Redesigning an antibody Fv against a DUF3237 family protein

The surface covered by this antibody Fv was a set of beta strands and an adjoining loop on a DUF3237 family protein from Phenylobacterium, with hydrophobic side chains lying among polar and acidic ones. What each sequence change did was judged from predicted complexes, so structures and outcomes alike were computed, not measured.

Target sequence: MDNLTTEFAFEALVSIDVATKIGDTALGKRRFIGITGGTFKGPRIEGEVIPGGADWQTVRADGVTVIDAIYALKTTDGAVIAVRNLGLVSPRRMAAAMSAPAPPSTRPRGRTTG

Starting Fv: VH: QVQLVQSGAEVKKPGSSVKVSCKASGGSVSNYVISWVRQAPGQGLEWMGWIIHAEGTINYAQKFQGRVIITADESSNTAYMELNSLKSEDTAVYYCAKLMLLYPISSPSITFNALGIWGQGTMVTVSS VL: DIVLTQTPLSLPVSLGDQASISCRSSQSLVDSDGDNYLHWYLQKPGQSPKLLIYKASDRFSGVPDRFSGSGSGTDFTLKISRVEAEDLGVYFCSQSVHLGPYTFGAGTKLELK

A model of the two together, with the target as the first chain:
């Protein structure tokens, strides 16, 4: 299929606890961040984040954090939506509860030549 | 459900110390940001500091720097606040509270927010 | 430290009235993310404070929709559309900018006429 389109559906602001460190693995340092609630809002839907999900993270040796958050939403009209958020975060000095509340800066790198 | 249960009321003499406990249930105190806030009789609320035990991080309010010691013990799931060199103006109800951490899932930057869960308070009376 | 000034300090009401409480900050409460870090608590007699509104306008879980917060920068308002008996008590605004020092307003006592 040669037409890929995207549409803004919603943005979630989750409440969390401080990360639990799992330990070192071949893929990097494993940790998870428990999701304890929150809100979401989009142009057509809004509601609350259901407690009990988690963001399962791996911090790779190159400093990239792999995000794998699995959680559920409840809309104001009672529908339940399952969500899985997969992502990568560049190695800036961010994340964790002790960081300033600024988003990390991620820049795509071009590969024009070796 | 996260709950914070504090130790009972205390009566102290000037110059002594008090150590108030705050036992967590429904989760690990090590994974909380625990703040301590006091309220003198008929007065407003005054922040004393916070601890993140899992990160080994403590932030004290300037007014209490040098007199307050905030700790946590993972095995008992309890946070503590110790206030030394007590004076009559330290008479207050002392609260522990769990800070609400927010994380925009699309942008993993954690923010410190409001005090979402409070202990029941511990009255400390300092009198000669 | 950031000073928060609440007005009025006492607000007598009848049940069913609207109520409006102001909080003015000595400095902007907008942090680097563009959000306002101003929060509202209710303390009923003999109880610990309970969170109502965070980040100026977001209701905490379980808080009735008759409570609403508004404002930005230095001027903030808490409104109660229809006061009920369970709403009586002292309301505090608070700020959490810069990870501390956190400060609180002096409180507004919502009480029956």
């Amino acid at each position: 299929m040669d037409n890929l389109t995207t549409e803004f559906a919603f943005e979630a602001l989750v409440s969390i606890d401080v990360a639990t460190k799992i330990g070192d693995t071949a893929l990097g340092k494993r940790r998870f961040i428990g999701i304890t609630g929150g809100t979401f809002k989009g142009p057509r839907i809004e509601g609350e984040v259901i407690p009990g999900g988690a963001d399962w993270q791996t911090v790779r040796a190159d400093g990239v954090t792999v995000i794998d958050a699995i959680y559920a939403l409840k809309t104001t009209d009672g529908a339940v939506i399952a969500v899985r958020n997969l992502g990568l975060v560049s190695p800036r000095r961010m994340a964790a509860a002790m960081s300033a509340p600024a988003p990390p800066s991620t820049r795509p790198r071009g590969r024009t030549t070796g | 459900q996260v709950q914070l249960v504090q130790s009972g009321a205390e009566v102290k003499k000037p110059g002594s110390s008090v150590k108030v406990s705050c036992k967590a249930s429904g989760g690990s105190v090590s994974n909380y940001v625990i703040s301590w806030v006091r309220q003198a009789p008929g007065q407003g609320l005054e922040w004393m500091g916070w601890i993140i035990h899992a990160e080994g991080t403590i932030n004290y309010a300037q007014k209490f720097q040098g007199r307050v010691i905030i700790t946590a013990d993972e095995s008992s799931n309890t946070a503590y606040m110790e206030l030394n060199s007590l004076k009559s103006e330290d008479t207050a109800v002392y609260y522990c509270a769990k800070l609400m951490l927010l994380y925009p899932i699309s942008s993993p930057s954690i923010t410190f927010n409001a005090l979402g869960i409070w202990g029941q308070g511990t009255m400390v009376t300092v009198s000669s | 430290d950031i000073v928060l000034t609440q007005t009025p300090l006492s607000l007598p009401v009848s049940l069913g009235d609207q109520a409006s409480i102001s909080c003015r900050s000595s400095q902007s409460l907008v942090d680097s993310d563009g959000d306002n870090y101003l929060h509202w608590y209710l303390q009923k007699p003999g109880q610990s404070p309970k969170l109502l509104i965070y980040k100026a306008s977001d209701r905490f879980s379980g808080v009735p929709d008759r409570f609403s917060g508004s404002g930005s920068g230095t001027d903030f308002t808490l409104k109660i559309s229809r006061v009920e008996a369970e709403d009586l008590g002292v309301y505090f605004c608070s700020q959490s900018v810069h990870l501390g020092p956190y400060t609180f307003g002096a409180g507004t006592k919502l009480e029956l006429k």

Numbering runs sequentially along each chain and follows no antibody scheme. At the start, heavy-chain Leu101, Tyr103 and Ile105 in CDR-H3 paired backbone to backbone with target Ile16, Val14 and Ala12, much like an added strand. Heavy-chain Lys98 formed a salt bridge with target Asp17, and heavy-chain Asn31 hydrogen-bonded to the stretch just beyond it. Each round was built on the best design so far, the template.

1. The swaps were heavy-chain G56D+P108D and light-chain L99F. Of the old residues, only Pro108 had a steady contact, against target Val89. The variant outperformed the start in silico and became the template. The pose shifted, with heavy-chain Asp108 against target Met94 and light-chain Phe99 against target Pro108 and Gly110. The new aromatic contact may have helped, though no swap was tested alone.

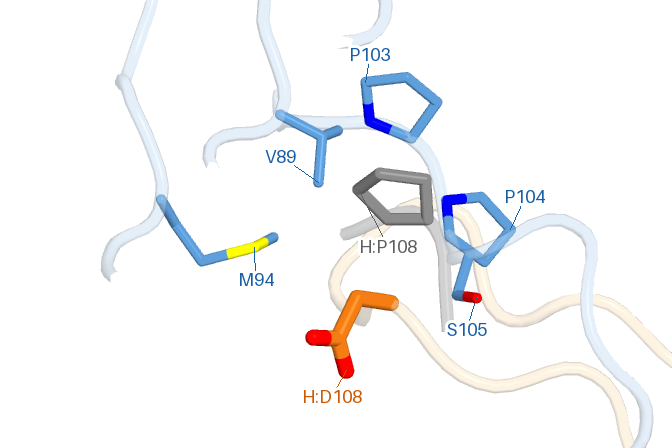
Heavy-chain P108D is shown with the old side chain gray, the new one orange, and target residues including Val89 and Met94 blue. The close-ups each come from a single predicted structure, whose polar contacts are dashed; a bond that most other predictions lack is treated as absent in the text.

2. Heavy-chain Y32W+L101I changed the tyrosine resting on target Asp17 and the leucine on target Ile16. Predicted binding was weaker, and both swaps were dropped. Trp32 hydrogen-bonded to Asp17 and Ile101 kept the leucine's contacts, but heavy-chain Tyr103 lost its hydrogen bond to target Asp55, and heavy-chain Ile110 left target Ile16. Those indirect losses probably outweighed the new bond.

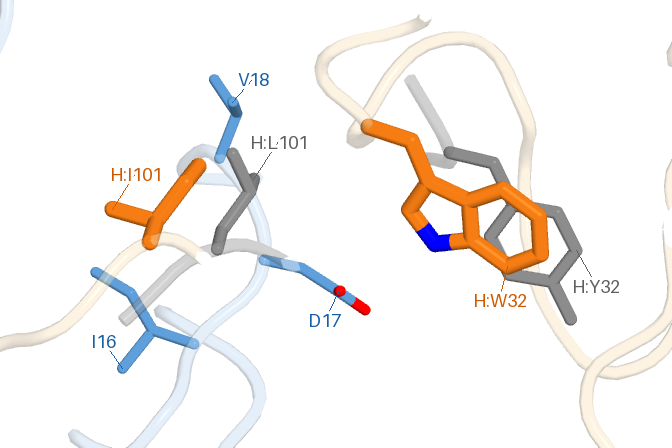
Heavy-chain Y32W+L101I is shown beside target Ile16, Asp17 and Val18.

3. Heavy-chain Y32F+L101I+D108F replaced residues touching target Asp17, Ile16 and Met94, respectively. The design ranked lower and was set aside. Phe32 and Ile101 kept their partners, while Phe108 lay against target Ile67, Val89 and Arg107. The pose moved, but these contacts did not explain the decline.

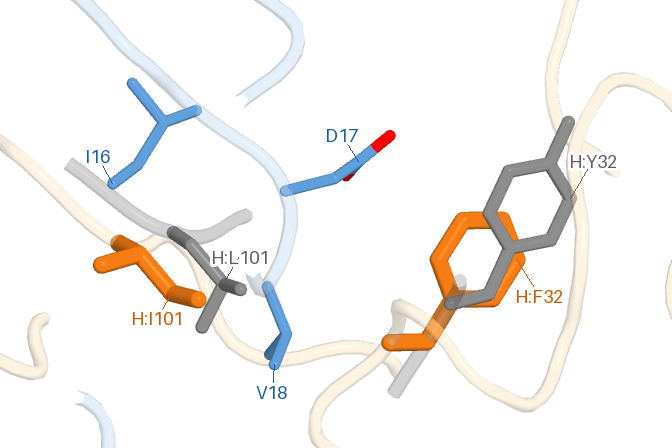
Target Ile16, Asp17 and Val18 appear with heavy-chain Y32F+L101I.

4. Heavy-chain I58T+L101I altered a CDR-H2 residue with no lasting contact and the leucine on target Ile16. The pair underperformed in silico, leaving the template unchanged. Ile101 preserved the backbone pairing, but heavy-chain Ile110 again lost target Ile16. Beta branching at position 101 may have sat awkwardly in this version of the loop.

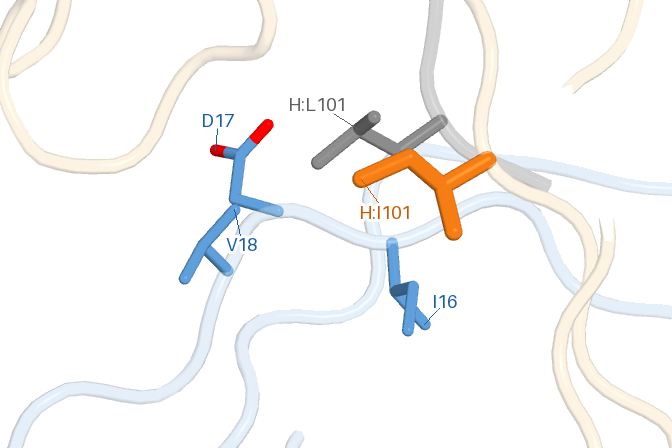
Heavy-chain L101I is drawn next to target Ile16, Asp17 and Val18.

5. Heavy-chain S107F came with light-chain Y37N, and neither old residue touched the target consistently. Predicted binding was much weaker, so the template stayed. Phe107 reached target Ile67 and Asn85, while heavy-chain Ile105 lost target Val14. The ring may have crowded Ile105, which also used Asn85, although the light-chain swap could have contributed.

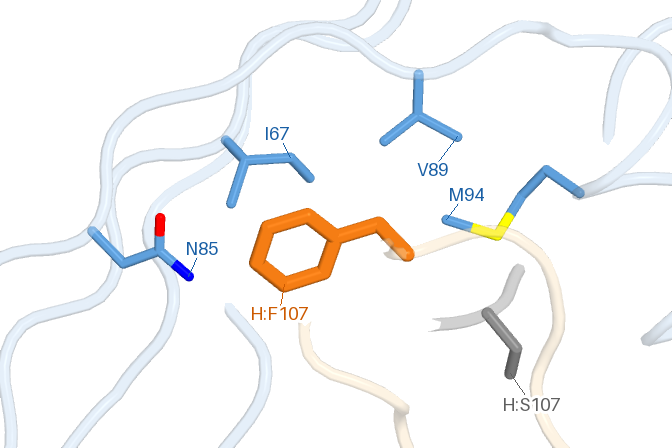
Heavy-chain S107F is shown with target Ile67, Asn85, Val89 and Met94.

6. Heavy-chain K98A+L101F+D108Y replaced the lysine salt-bridged to target Asp17 and the residues on target Ile16 and Met94. The variant ranked far lower and was discarded. It could not be placed reliably on the target, so there were no new contacts to read. Removing the charge pair was a plausible cause, as was the added aromatic bulk.

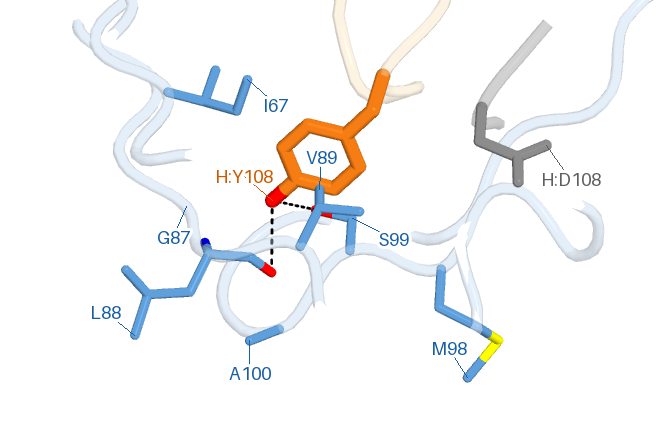
Heavy-chain D108Y is drawn with target residues including Ile67, Val89 and Met98.

7. Heavy-chain I105W+S107M was combined with light-chain Y37E. Only Ile105 had steady contacts, pairing with the backbone of target Ala12 and nestling against target Val14 and Asn85. The design was predicted to bind far worse and was not kept. No trustworthy pose emerged, but tryptophan may have been too large for the isoleucine's site.

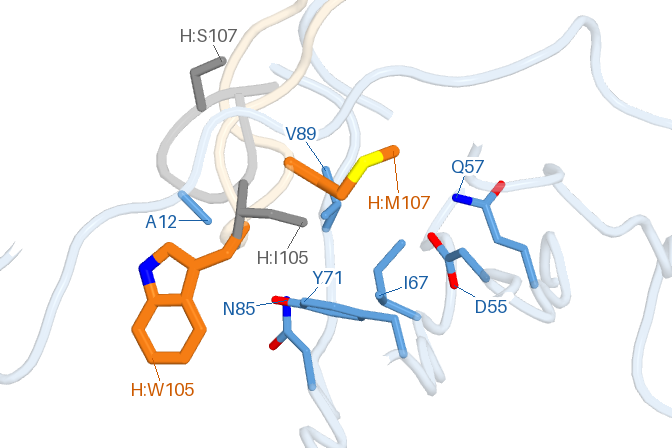
Heavy-chain I105W+S107M appears with target residues including Ala12, Ile67, Tyr71 and Asn85.

8. Heavy-chain S106P and light-chain Y37F changed residues that lacked stable contacts in the template. Predicted binding was about the same, and neither swap was kept. Pro106 grazed target Ile67, and heavy-chain Asp108 gained target Arg93. These contacts apparently added little.

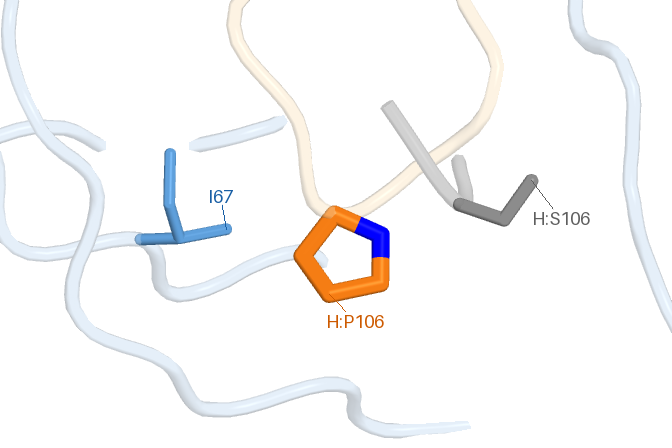
Heavy-chain S106P is shown near target Ile67, with the old binder laid onto the new pose.

9. Heavy-chain P104S+D108F+N113T replaced the proline on target Leu13, the aspartate on target Met94 and an asparagine with no regular partner. This design ranked higher and became the template. Ser104 only brushed target Glu11, Ala12 and Leu13, but Phe108 spread across target Thr65, Ile67, Val89 and Met94, and heavy-chain Tyr103 gained target Ile33. A ring plausibly suited this mostly hydrophobic patch better than a carboxylate. Since D108F was also in round 3, any benefit seemed to depend on the accompanying swaps.

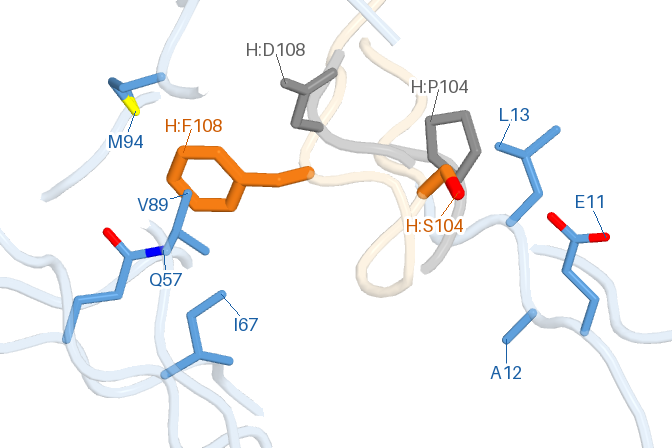
Heavy-chain P104S+D108F is shown with target residues including Leu13, Ile67, Val89 and Met94.

10. Heavy-chain E55R+I105A came with light-chain V97T. Glu55 had skimmed target Val18, Lys21 and Met98, Ile105 sat against target Val14, Tyr71 and Asn85, and Val97 had no steady partner. The variant underperformed by a wide margin in silico and was dropped. Arg55 met target Val18 and hydrogen-bonded to the backbone of target Ala19, but Ala105 scarcely reached target Ala12 and Asn85. Heavy-chain Tyr103 also lost target Ile33 and Asp55. Together with round 7, this suggested that position 105 needed a medium-sized hydrophobic side chain.

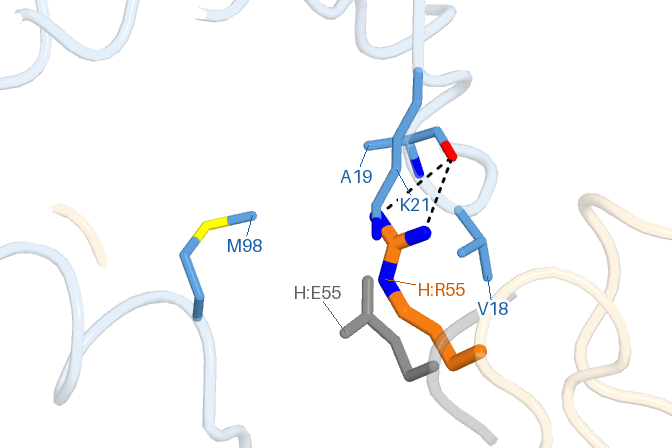
Heavy-chain E55R is drawn beside target Val18, Ala19, Lys21 and Met98.

11. Heavy-chain M100L+L101I changed a methionine with no persistent contact and the leucine now touching target Ile16 and Val18. Predicted binding was stronger, and both swaps entered the template. Leu100 lightly touched target Ser15, and Ile101 held Ile16 but not Val18. Heavy-chain Tyr103 lost target Ile33 and Gln57, and heavy-chain Phe108 lost target Thr65, so the contacts did not account for the gain. Given rounds 2 to 4, the new neighbor or the round 9 swaps may have helped accommodate isoleucine.

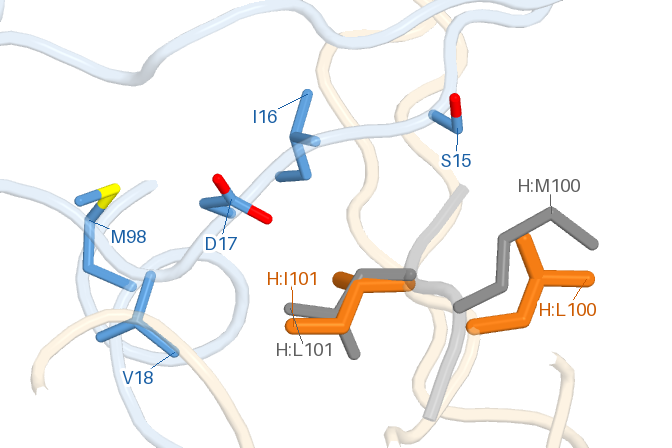
Heavy-chain M100L+L101I appears with target residues including Ser15, Ile16 and Val18.

12. Heavy-chain Y32F+I58T was joined by light-chain V97L. Among the old residues, only Tyr32 engaged the target steadily, at Asp17. The design ranked about level with the template, which was retained. Phe32 still rested on Asp17, and Thr58 made glancing contact with target Ser105. The tyrosine hydroxyl therefore looked dispensable.

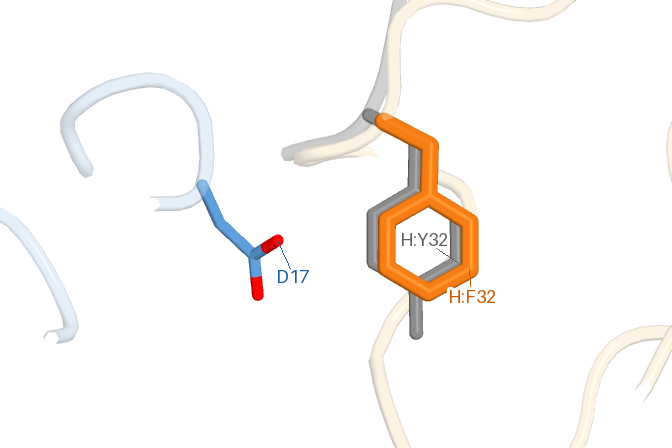
Heavy-chain Y32F is shown beside target Asp17.

13. Heavy-chain S104K and light-chain H98Y replaced a serine brushing target Glu11, Ala12 and Leu13 and a histidine with no stable contact. Predicted binding hardly changed, and the swaps were left behind. Lys104 lay against Glu11, and light-chain Tyr98 just reached target Pro103. The lysine formed no salt bridge, perhaps explaining why the opposite charge brought no gain.

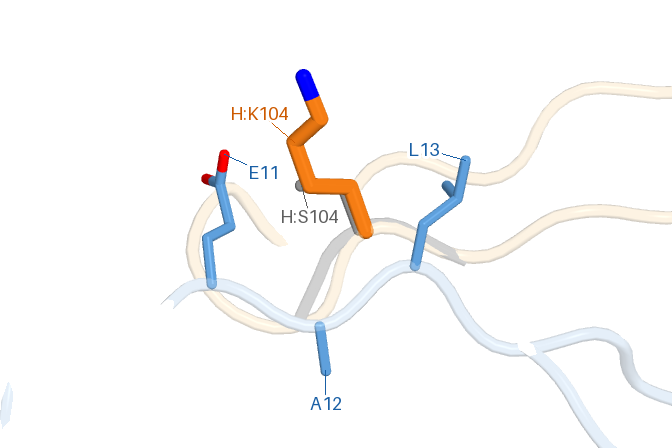
Target Glu11, Ala12 and Leu13 are drawn with heavy-chain S104K.

14. Heavy-chain I58T and light-chain Y102L altered residues without consistent target contacts. The variant roughly matched the template in silico and did not replace it. Neither new side chain engaged the target, although heavy-chain Ile52 picked up target Pro101. Both swapped positions appeared peripheral.

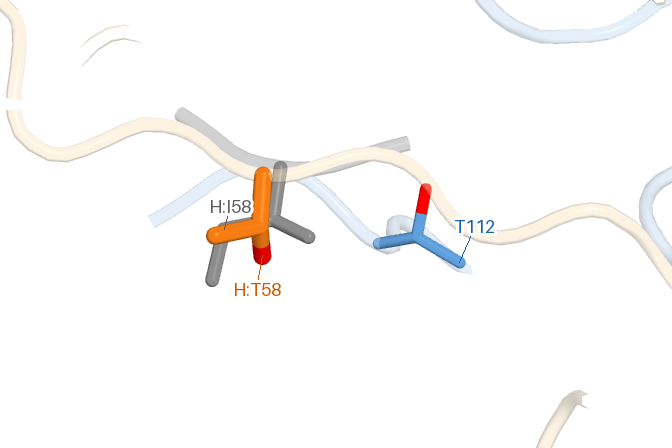
Heavy-chain I58T is shown with target Thr112.

The best design came from round 11 and was predicted to bind far better than the start, with a confidently modelled interface. It carried heavy-chain G56D+M100L+L101I+P104S+P108F+N113T and light-chain L99F.

Final Fv: VH: QVQLVQSGAEVKKPGSSVKVSCKASGGSVSNYVISWVRQAPGQGLEWMGWIIHAEDTINYAQKFQGRVIITADESSNTAYMELNSLKSEDTAVYYCAKLLILYSISSFSITFTALGIWGQGTMVTVSS VL: DIVLTQTPLSLPVSLGDQASISCRSSQSLVDSDGDNYLHWYLQKPGQSPKLLIYKASDRFSGVPDRFSGSGSGTDFTLKISRVEAEDLGVYFCSQSVHFGPYTFGAGTKLELK

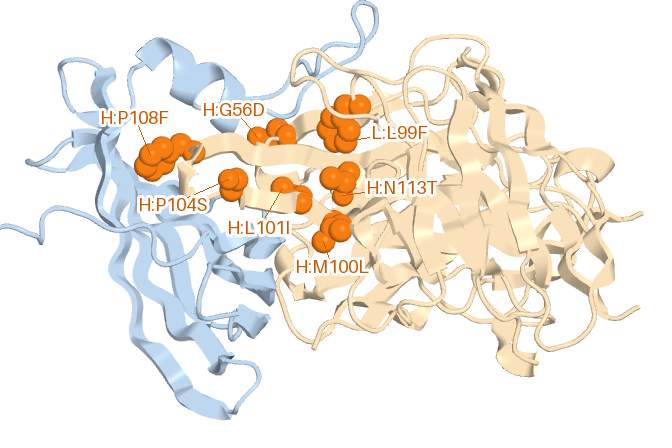
The whole final complex is shown with the target pale blue, the binder pale orange, and side chains that differ from the start as orange spheres.

The predictions favored a CDR-H3 that paired its backbone with target Val14 and Ile16 and covered the nearby hydrophobic surface. On the heavy chain, that meant an aliphatic residue at 101, Tyr103 hydrogen-bonded to target Asp55, and Ile105 fitted among target Val14, Ala69, Tyr71 and Asn85. Heavy-chain Phe108 on target Ile67 and Val89 was favored alongside heavy-chain Ser104 and Thr113. Around this core, heavy-chain Lys98 and Glu55 formed salt bridges with target Asp17 and Lys21, heavy-chain Asn31 hydrogen-bonded to target Val18 and Thr20, and light-chain Phe99 covered target Ala100 and Pro101.

The predictions most disfavored combinations that greatly enlarged or shrank heavy-chain Ile105, put bulk at heavy-chain position 107, or removed heavy-chain Lys98. Because every swap was tested with others, these preferences remained inferences about the loop as a whole.